A valine sits on an exposed strand of immunity protein 50, from a polymorphic toxin system, offering a small greasy foothold among serines and threonines. The starting binder, a 116-residue nanobody, covered it with side chains from its framework and first binding loop, CDR1.

Target sequence: MSTADAYVPNELLSRLVGDRMYSVEFVVTDYVQFRFDGPPTGDGPVTLNCYVWPKVIYDGTIWQEVDLGYADALRKMTPGTVVSTSEQAGSGIRITLDTGVIILHPKTEEVDVEIADLTGFPDHEWMVWRPGEDIFEDLA

Starting nanobody: QVQLQESGGGLVQAGGSLRLSCVASGRTVSTDVLVWFRQAPGKERKFVAAIEVEQTYYAESVKGRFTISRDNAKNTVHLQMNSLKPEDTAVYYCHSIDLESYPNYWGKGTQVTVSS

This is the structural model for those sequences.
Amino acid sequence: MSTADAYVPNELLSRLVGDRMYSVEFVVTDYVQFRFDGPPTGDGPVTLNCYVWPKVIYDGTIWQEVDLGYADALRKMTPGTVVSTSEQAGSGIRITLDTGVIILHPKTEEVDVEIADLTGFPDHEWMVWRPGEDIFEDLA
Amino acid sequence: QVQLQESGGGLVQAGGSLRLSCVASGRTVSTDVLVWFRQAPGKERKFVAAIEVEQTYYAESVKGRFTISRDNAKNTVHLQMNSLKPEDTAVYYCHSIDLESYPNYWGKGTQVTVSS
Repeated sequence: MSTADAYVPNELLSRLVGDRMYSVEFVVTDYVQFRFDGPPTGDGPVTLNCYVWPKVIYDGTIWQEVDLGYADALRKMTPGTVVSTSEQAGSGIRITLDTGVIILHPKTEEVDVEIADLTGFPDHEWMVWRPGEDIFEDLA
Repeated sequence: QVQLQESGGGLVQAGGSLRLSCVASGRTVSTDVLVWFRQAPGKERKFVAAIEVEQTYYAESVKGRFTISRDNAKNTVHLQMNSLKPEDTAVYYCHSIDLESYPNYWGKGTQVTVSS
């Protein structure tokens, strides 16, 4: 899949559907990483690095990074099967699991250089989300 | 009380077709993510297909053979299964995720058996 002349929201991200999110890694003050494996992506890992903290929704409760219980919510969502994804201007990135939801929709002041990247597909396709570009053009 | 009821399972010969239905009661699921999972004996539950509004997703093993659809007037999701293989033998489960308040619901499952 190429990003040469045309960007199609959710085209690459939706390839995660059917994968298992099996790993959450906190690098405090830097990023959180999610790892995925499964039939659509092979043995993995396909890796999503978030350089801005996502909002997490688990069992009807919205958890933000500053909330005590945020890491527990992510742990309880893991492993989870990706059942849908969304990538939309004004709404950001959503990964819906059978166990919960991950939403990456930062405010302008939360972003410096990069919002997130997605890498590790067997065909070497990848994506980087930046403020002021693509579905995040409103953050410029 | 929210309930999901699957139907349409049964015994079918390889190459045949089967149509599963899942009827929701107790709430309207027209804006939910509706999902089919399946579980073969001794194996983990596996993703089969999902639909969010009109956007559809399929496991690679069923792509081109299975079609998920929703009938909002009947509060129902369907799975049309064509070109069935013995490997499709499993209990099929309906799953609903409410994107407004994020509870989720599971059906009790329906058996699909594909014989050689």

That valine is the target's Val83. Nearby, the nanobody's CDR2 met target Ser84, Thr85 and Arg94, while CDR3 reached toward Thr96 and Ile57. Numbering runs sequentially along each chain, without an antibody scheme.

All structures here came from models, and all outcomes from computer evaluation of those models, with nothing measured. At each step a script made swaps in the baseline, the best nanobody so far.

## Step 1: L99F+S101D

In CDR3, Leu99 grazed target Arg94 and Thr96, and Ser101 grazed target Gly60. L99F+S101D gave a predicted loss. The variant had no reliable docked position, so contacts cannot say whether the larger ring or the added negative charge was responsible. Neither swap was kept.

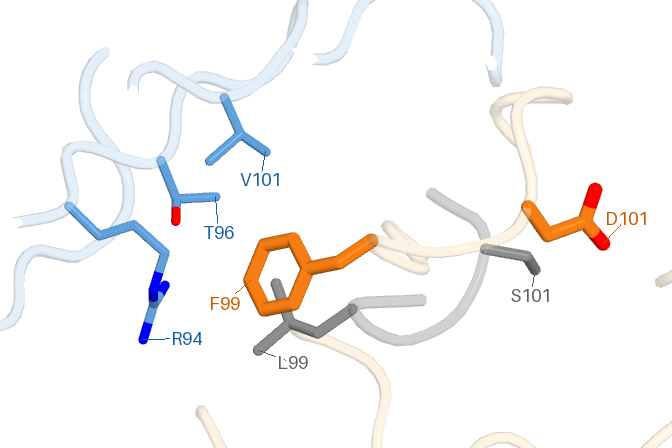
L99F+S101D near target Arg94, Thr96 and Val101, with old side chains gray, new ones orange and target residues blue. Only one of the repeated predictions is pictured each time, with dashes for its possible hydrogen bonds; the description keeps to bonds found in a majority of the models.

## Step 2: E52D+Y57N

CDR2's Glu52 hydrogen-bonded to target Ser84 and formed a salt bridge with Arg94. The binder's Tyr57 lay against target Val17 and Ser84 and bonded to the Thr85 backbone. With E52D+Y57N, predicted binding was about the same, and the baseline stayed.

Asp52 kept the glutamate's partners, while Asn57 still touched target Val17 and bonded to the Val83 backbone. The shorter side chains apparently did comparable jobs.

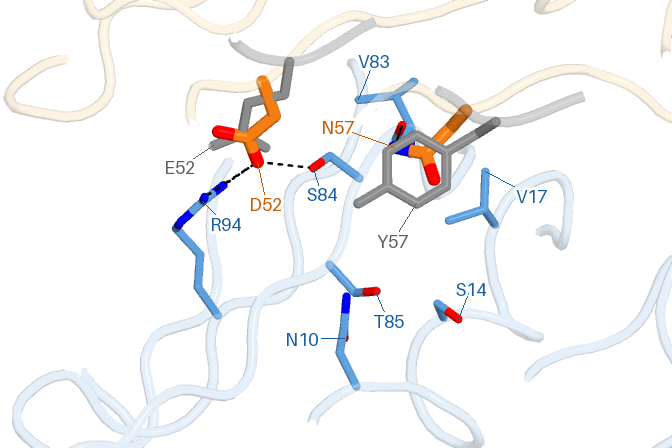
E52D+Y57N beside target Val17, Val83, Ser84, Thr85 and Arg94.

## Step 3: Y57K+S101Y

Y57K+S101Y replaced the CDR2 tyrosine spanning target Val17, Ser84 and Thr85, and the CDR3 serine skimming Gly60. The modelled interface improved, and both swaps entered the baseline.

Lys57 hydrogen-bonded to Ser14 in a target helix and rested against Val17, which suits a side chain with a greasy stem and polar tip. Tyr101 found no lasting partner. The lysine is the more visible explanation, though it was not tested alone.

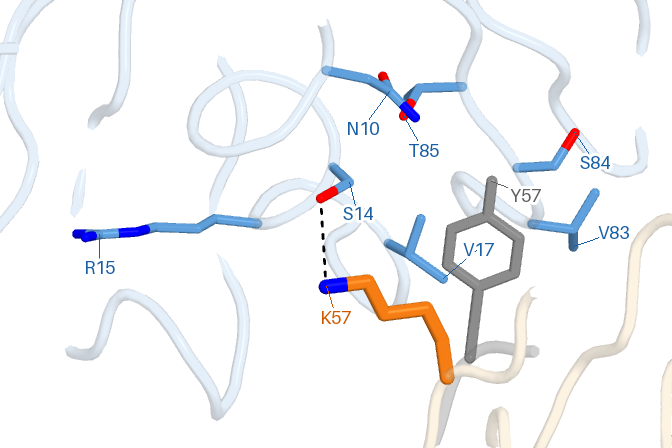
Y57K among target Ser14, Val17, Ser84 and Thr85.

## Step 4: E52L+L99F

Binder Glu52 still bonded to target Ser84 and Arg94, and Leu99 leaned on that same arginine. E52L+L99F was predicted to destabilize the complex severely and was discarded.

No convincing binding arrangement emerged. Phenylalanine at 99 had now appeared in two losing variants, suggesting limited room, but leucine at 52 may also have fitted poorly beside polar residues.

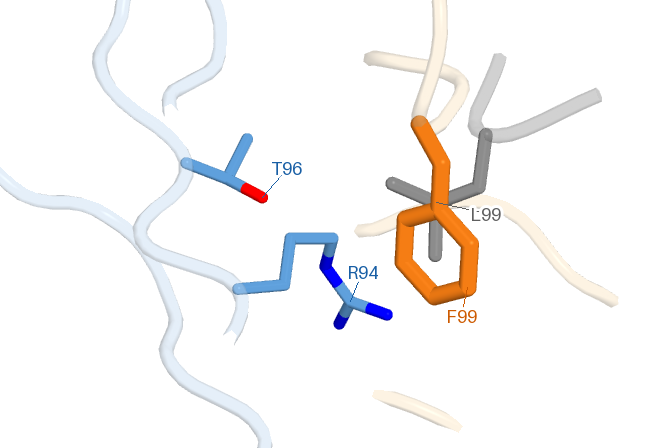
L99F overlaid on the baseline pose, by target Arg94 and Thr96.

## Step 5: T56I+I97V

Thr56 in CDR2 had no consistent target contact, while Ile97 in CDR3 rested on target Thr96. T56I+I97V brought a large predicted gain and became the baseline.

Ile56 made no steady contact either, and Val97 stayed on Thr96. Elsewhere, binder Tyr102 reached target Arg94 and binder Trp106 reached Asp98, while Glu52 lost its salt bridge. Trimming position 97 may have let CDR3 settle, but these contacts do not really explain the size of the gain.

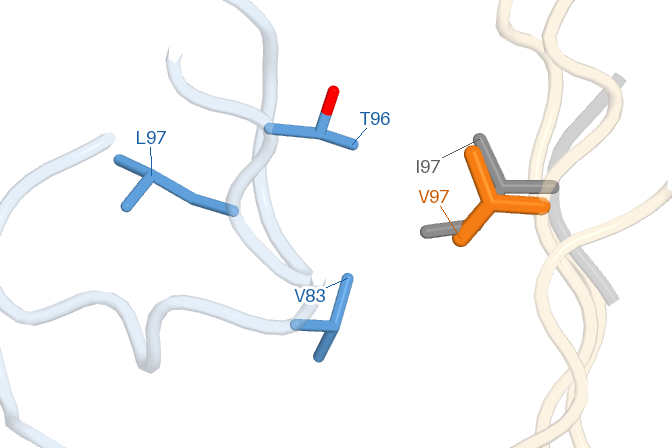
I97V next to target Val83, Thr96 and Leu97.

## Step 6: Y102G

The ring of CDR3's Tyr102 touched target Ile57, Arg94, Val101 and Ile103. Y102G removed that side chain altogether. Predicted binding was stronger, and the glycine was carried forward.

Gly102 only brushed target Ile57, but the nanobody shifted. Its Val33 reached target Thr96, its Phe47 traded Thr81 for Val83, and Glu52 recovered the salt bridge to Arg94. This lone swap earns the credit, perhaps because losing the ring, or gaining backbone flexibility, allowed a better overall fit.

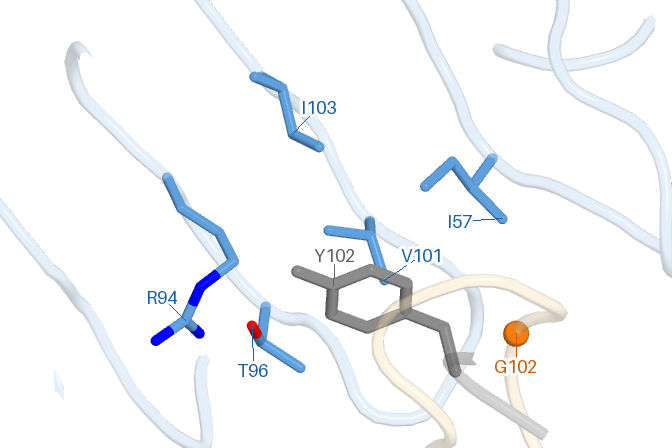
Y102G facing target Ile57, Arg94, Val101 and Ile103.

## Step 7: K57Y+N104F

Binder Lys57 engaged target Ser14 and Val17, while CDR3's Asn104 had no regular partner. K57Y+N104F left predicted binding essentially unchanged and was not adopted.

Tyr57 regained its original contacts, and Phe104 lay across target Thr99, Gly100 and Val101. However, binder Val33, Gln55 and Pro103 gave up contacts with target Thr96, Asn10 and Asp98, respectively. Gains and losses may have cancelled.

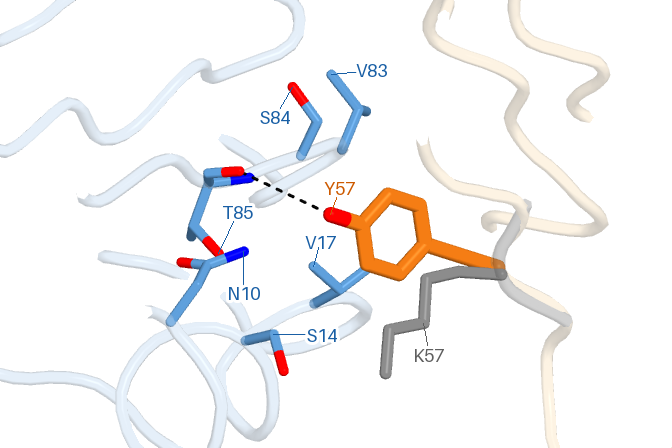
K57Y alongside target Ser14, Val17, Ser84 and Thr85.

## Step 8: V33L+A50D

CDR1's Val33 nestled against target Val83, Ser84 and Thr96, with CDR2's Ala50 at the edge of Val83. Under V33L+A50D the modelled interface deteriorated sharply, so the baseline held.

The variant could not be placed with confidence. Leucine may have crowded the strand, and aspartate would pay a price for shedding water beside a hydrophobic valine.

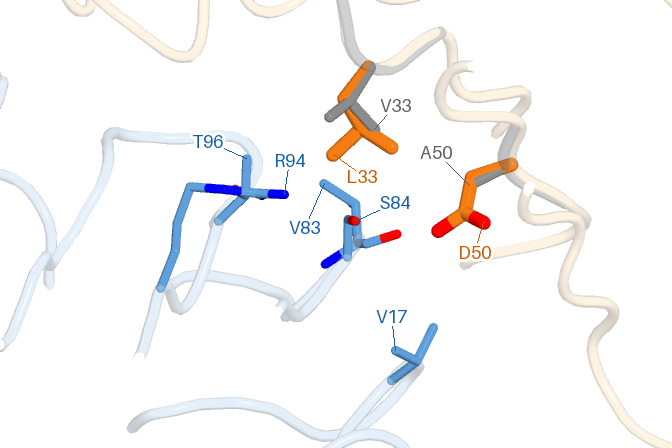
V33L+A50D overlaid on the baseline pose, around target Val83, Ser84 and Thr96.

## Step 9: L99V+G102W

L99V+G102W shortened the CDR3 leucine touching target Arg94 and put a large ring where glycine brushed target Ile57. The result was a predicted loss, and both swaps were dropped.

Val99 kept the Arg94 contact, and Trp102 covered target Ile57 and Val101. The pose moved again: binder Glu44 gained a salt bridge to target Arg20, but Val33 left target Thr96 and Phe47 left Val83. That partly reversed step 6, consistent with bulk at 102 interfering with the fit.

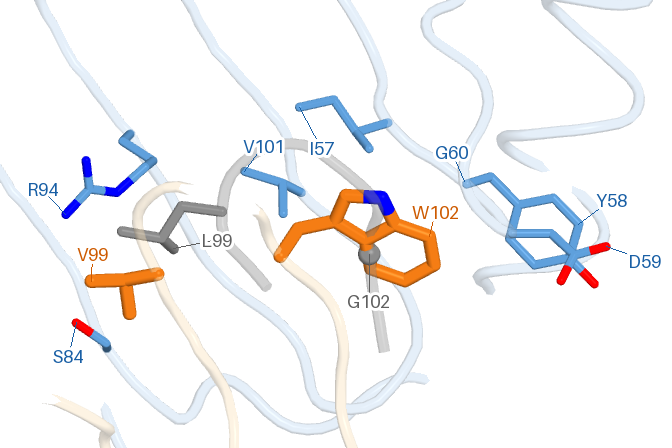
L99V+G102W near target Ile57, Arg94 and Val101.

## Step 10: E52A+P103L

Binder Glu52 was bonded to target Ser84 and Arg94, and CDR3's Pro103 sat against target Asp98, Thr99 and Gly100. E52A+P103L was predicted to stabilize the complex and formed the new baseline.

Ala52 scarcely reached Ser84, so the salt bridge was dispensable in this combination. Leu103 lay on a different target loop, at Asp59 and Gly60, where the backbones of binder Gly102 and Tyr101 formed hydrogen bonds. Binder Gln55 also switched from target Asn10 to Thr85. Releasing proline's constraint may have helped CDR3 align, though the swaps' contributions cannot be separated.

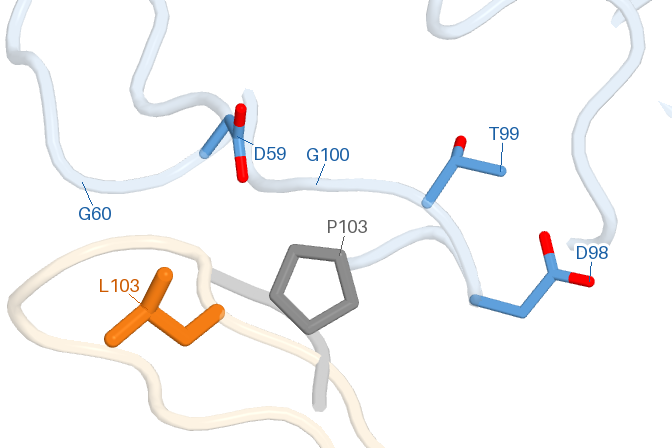
P103L with target Asp59, Gly60, Asp98, Thr99 and Gly100.

## Step 11: V33L+Q55Y

Binder Val33 touched target Val83, Ser84 and Thr96, while CDR2's Gln55 hydrogen-bonded to Ser84 and Thr85. Predicted binding was much weaker with V33L+Q55Y, which was set aside.

There was no dependable pose to inspect. Leucine at 33 again came under suspicion, but a rigid tyrosine might also struggle to reproduce the bonds of glutamine's amide.

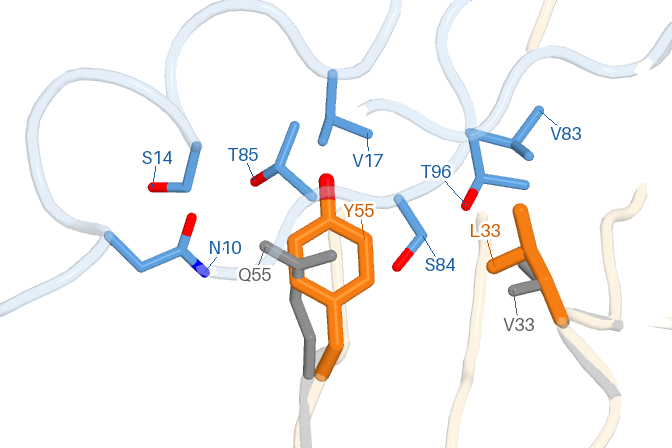
V33L+Q55Y overlaid on the baseline pose, beside target Val83, Ser84, Thr85 and Thr96.

## Step 12: H95F+L103Q

At the base of CDR3, His95 touched target Asp98 and bonded to its backbone, while Leu103 covered target Asp59 and Gly60. H95F+L103Q made the modelled interface deteriorate and was not retained.

Phe95 still touched Asp98 but could not supply the side-chain hydrogen bond. Gln103 only skimmed its loop, and binder Gly102 lost its bond to Asp59. New bonds from binder Leu99 and Asn104 apparently did not compensate.

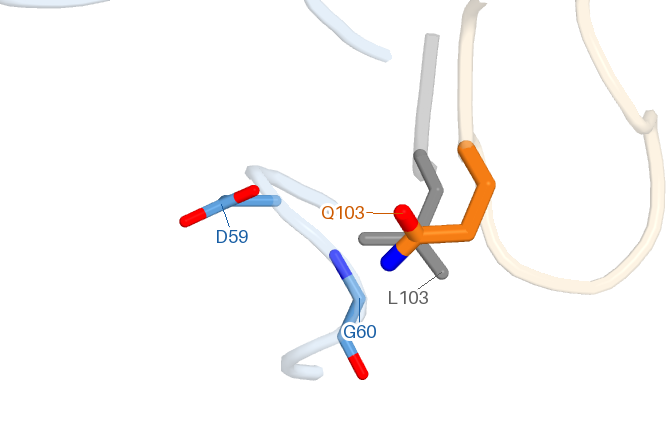
L103Q beside target Asp59 and Gly60.

## Step 13: V97K

CDR3's Val97 sat against target Thr96 and Asp98. The single swap V97K produced a large predicted loss, leaving valine in the baseline.

Lysine might seem a natural partner for Asp98, yet no credible pose was found. The position probably lacks room for a long chain, or keeps its charge from water.

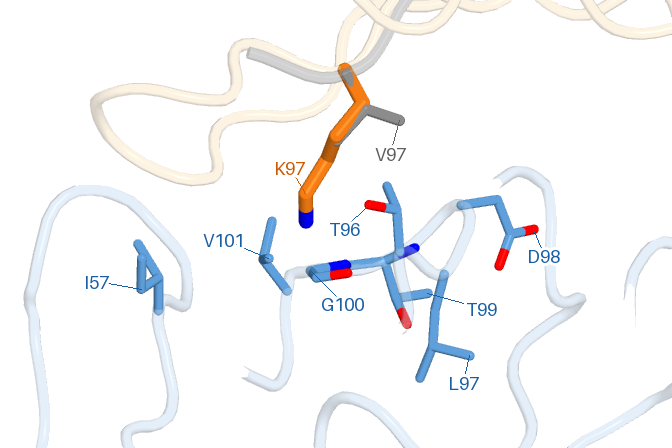
V97K overlaid on the baseline pose, near target Thr96, Leu97 and Asp98.

## Step 14: Y101I+L103S

Binder Tyr101 held target Gly60 through a backbone hydrogen bond, with Leu103 resting on Asp59 and Gly60. Y101I+L103S weakened predicted binding, so the baseline stood.

Ile101 preserved the backbone bond, but Ser103 hardly reached Gly60, and the bond from binder Gly102 to Asp59 disappeared. As in step 12, a polar replacement at 103 accompanied that break, suggesting that leucine helps hold the loops together.

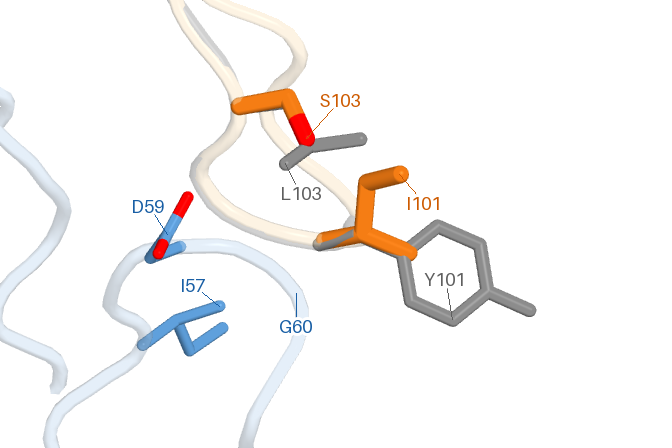
Y101I+L103S by target Ile57, Asp59 and Gly60.

## Step 15: V33Q+G102S

V33Q+G102S changed the CDR1 valine on target Val83, Ser84 and Thr96, along with the CDR3 glycine bonded to Asp59. The pair was predicted to destabilize the complex greatly and was rejected.

The model settled on no trustworthy arrangement. Glutamine would bring length and polarity to a close hydrophobic contact, and even serine might disturb a backbone shape that suits glycine.

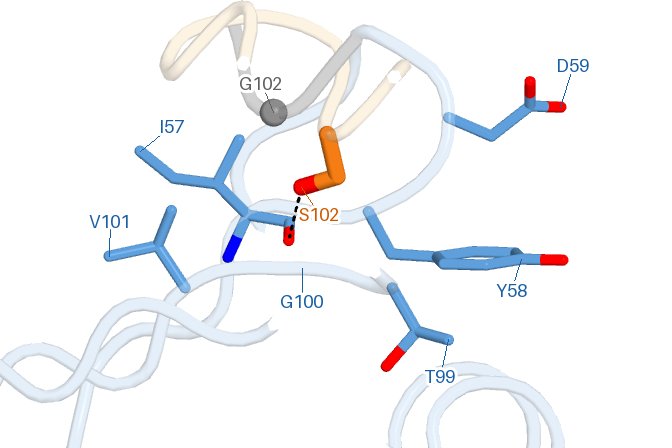
G102S near target Ile57, Tyr58 and Asp59.

## Step 16: Q55R+G102P

Binder Gln55 bonded to target Ser84 and Thr85, and Gly102 to the Asp59 backbone. Q55R+G102P led to a steep predicted loss, and neither swap survived.

With the pose uncertain, only chemistry offers clues. Proline restricts the backbone and has no amide hydrogen to donate, while arginine is longer than glutamine and cannot accept hydrogen bonds through its charged tip.

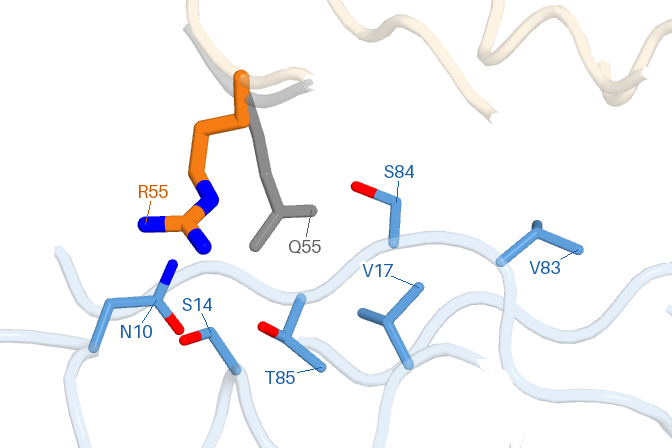
Q55R overlaid on the baseline pose, near target Ser84 and Thr85.

## Step 17: V35S+L99R

CDR1's Val35 pressed on target Val83, and CDR3's Leu99 on Arg94 and Thr96. With V35S+L99R, predicted binding was far weaker, and the baseline remained.

No well-defined complex resulted. Serine would offer Val83 less hydrophobic cover, and arginine would put a positive charge beside Arg94. Either could have contributed.

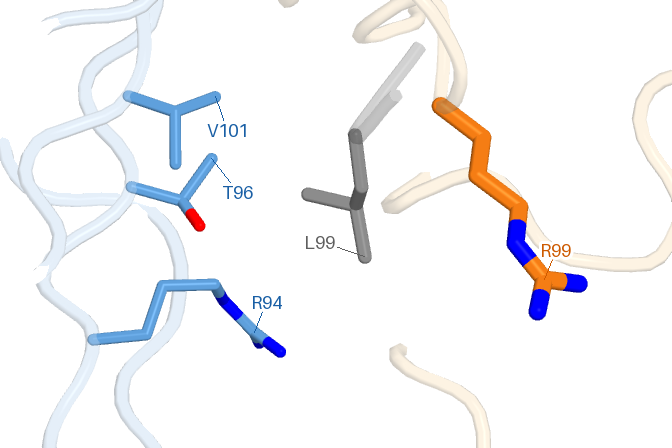
L99R overlaid on the baseline pose, by target Arg94, Thr96 and Val101.

## What the predictions favor

The best design came from step 10 and carried E52A+T56I+Y57K+I97V+S101Y+Y102G+P103L. Its modelled interface was confident, and its predicted binding was far stronger than the starting nanobody's.

Final nanobody: QVQLQESGGGLVQAGGSLRLSCVASGRTVSTDVLVWFRQAPGKERKFVAAIAVEQIKYAESVKGRFTISRDNAKNTVHLQMNSLKPEDTAVYYCHSVDLEYGLNYWGKGTQVTVSS

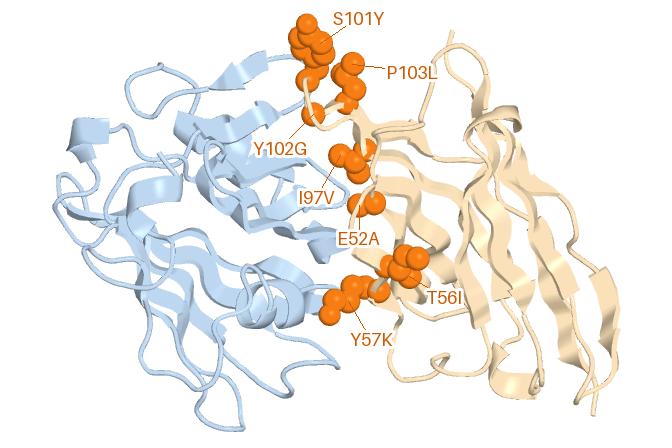
The final complex, with the target pale blue, the binder pale orange and side chains that differ from the start as orange spheres.

The predictions favor compact hydrophobic residues against the target's strands: binder Val33 and Val35 on Val83, Val97 on Thr96 and Asp98, and Leu99 on Arg94 and Thr96. Framework Phe37 and Phe47, never varied, extended that cover across target Thr81, Val83, Val17 and Gly18.

Around this core, the models favor well-placed hydrogen bonds, from binder Gln55 to target Ser84 and Thr85 and from His95 to the Asp98 backbone. Binder Lys57 reached target Ser14, although tyrosine and asparagine also looked workable, and the salt bridge from position 52 was optional. In CDR3, glycine at 102 and leucine at 103 accompanied backbone pairing with target Asp59 and Gly60.

The clearest things to avoid are lysine at binder position 97 and tyrosine at 102, each judged by a single swap. Paired swaps also argue against other replacements for Gly102, longer side chains at 33, bulkier ones at 55 and 99, polar ones at 35 and 103, and a negative charge at 50, beside the target's Val83.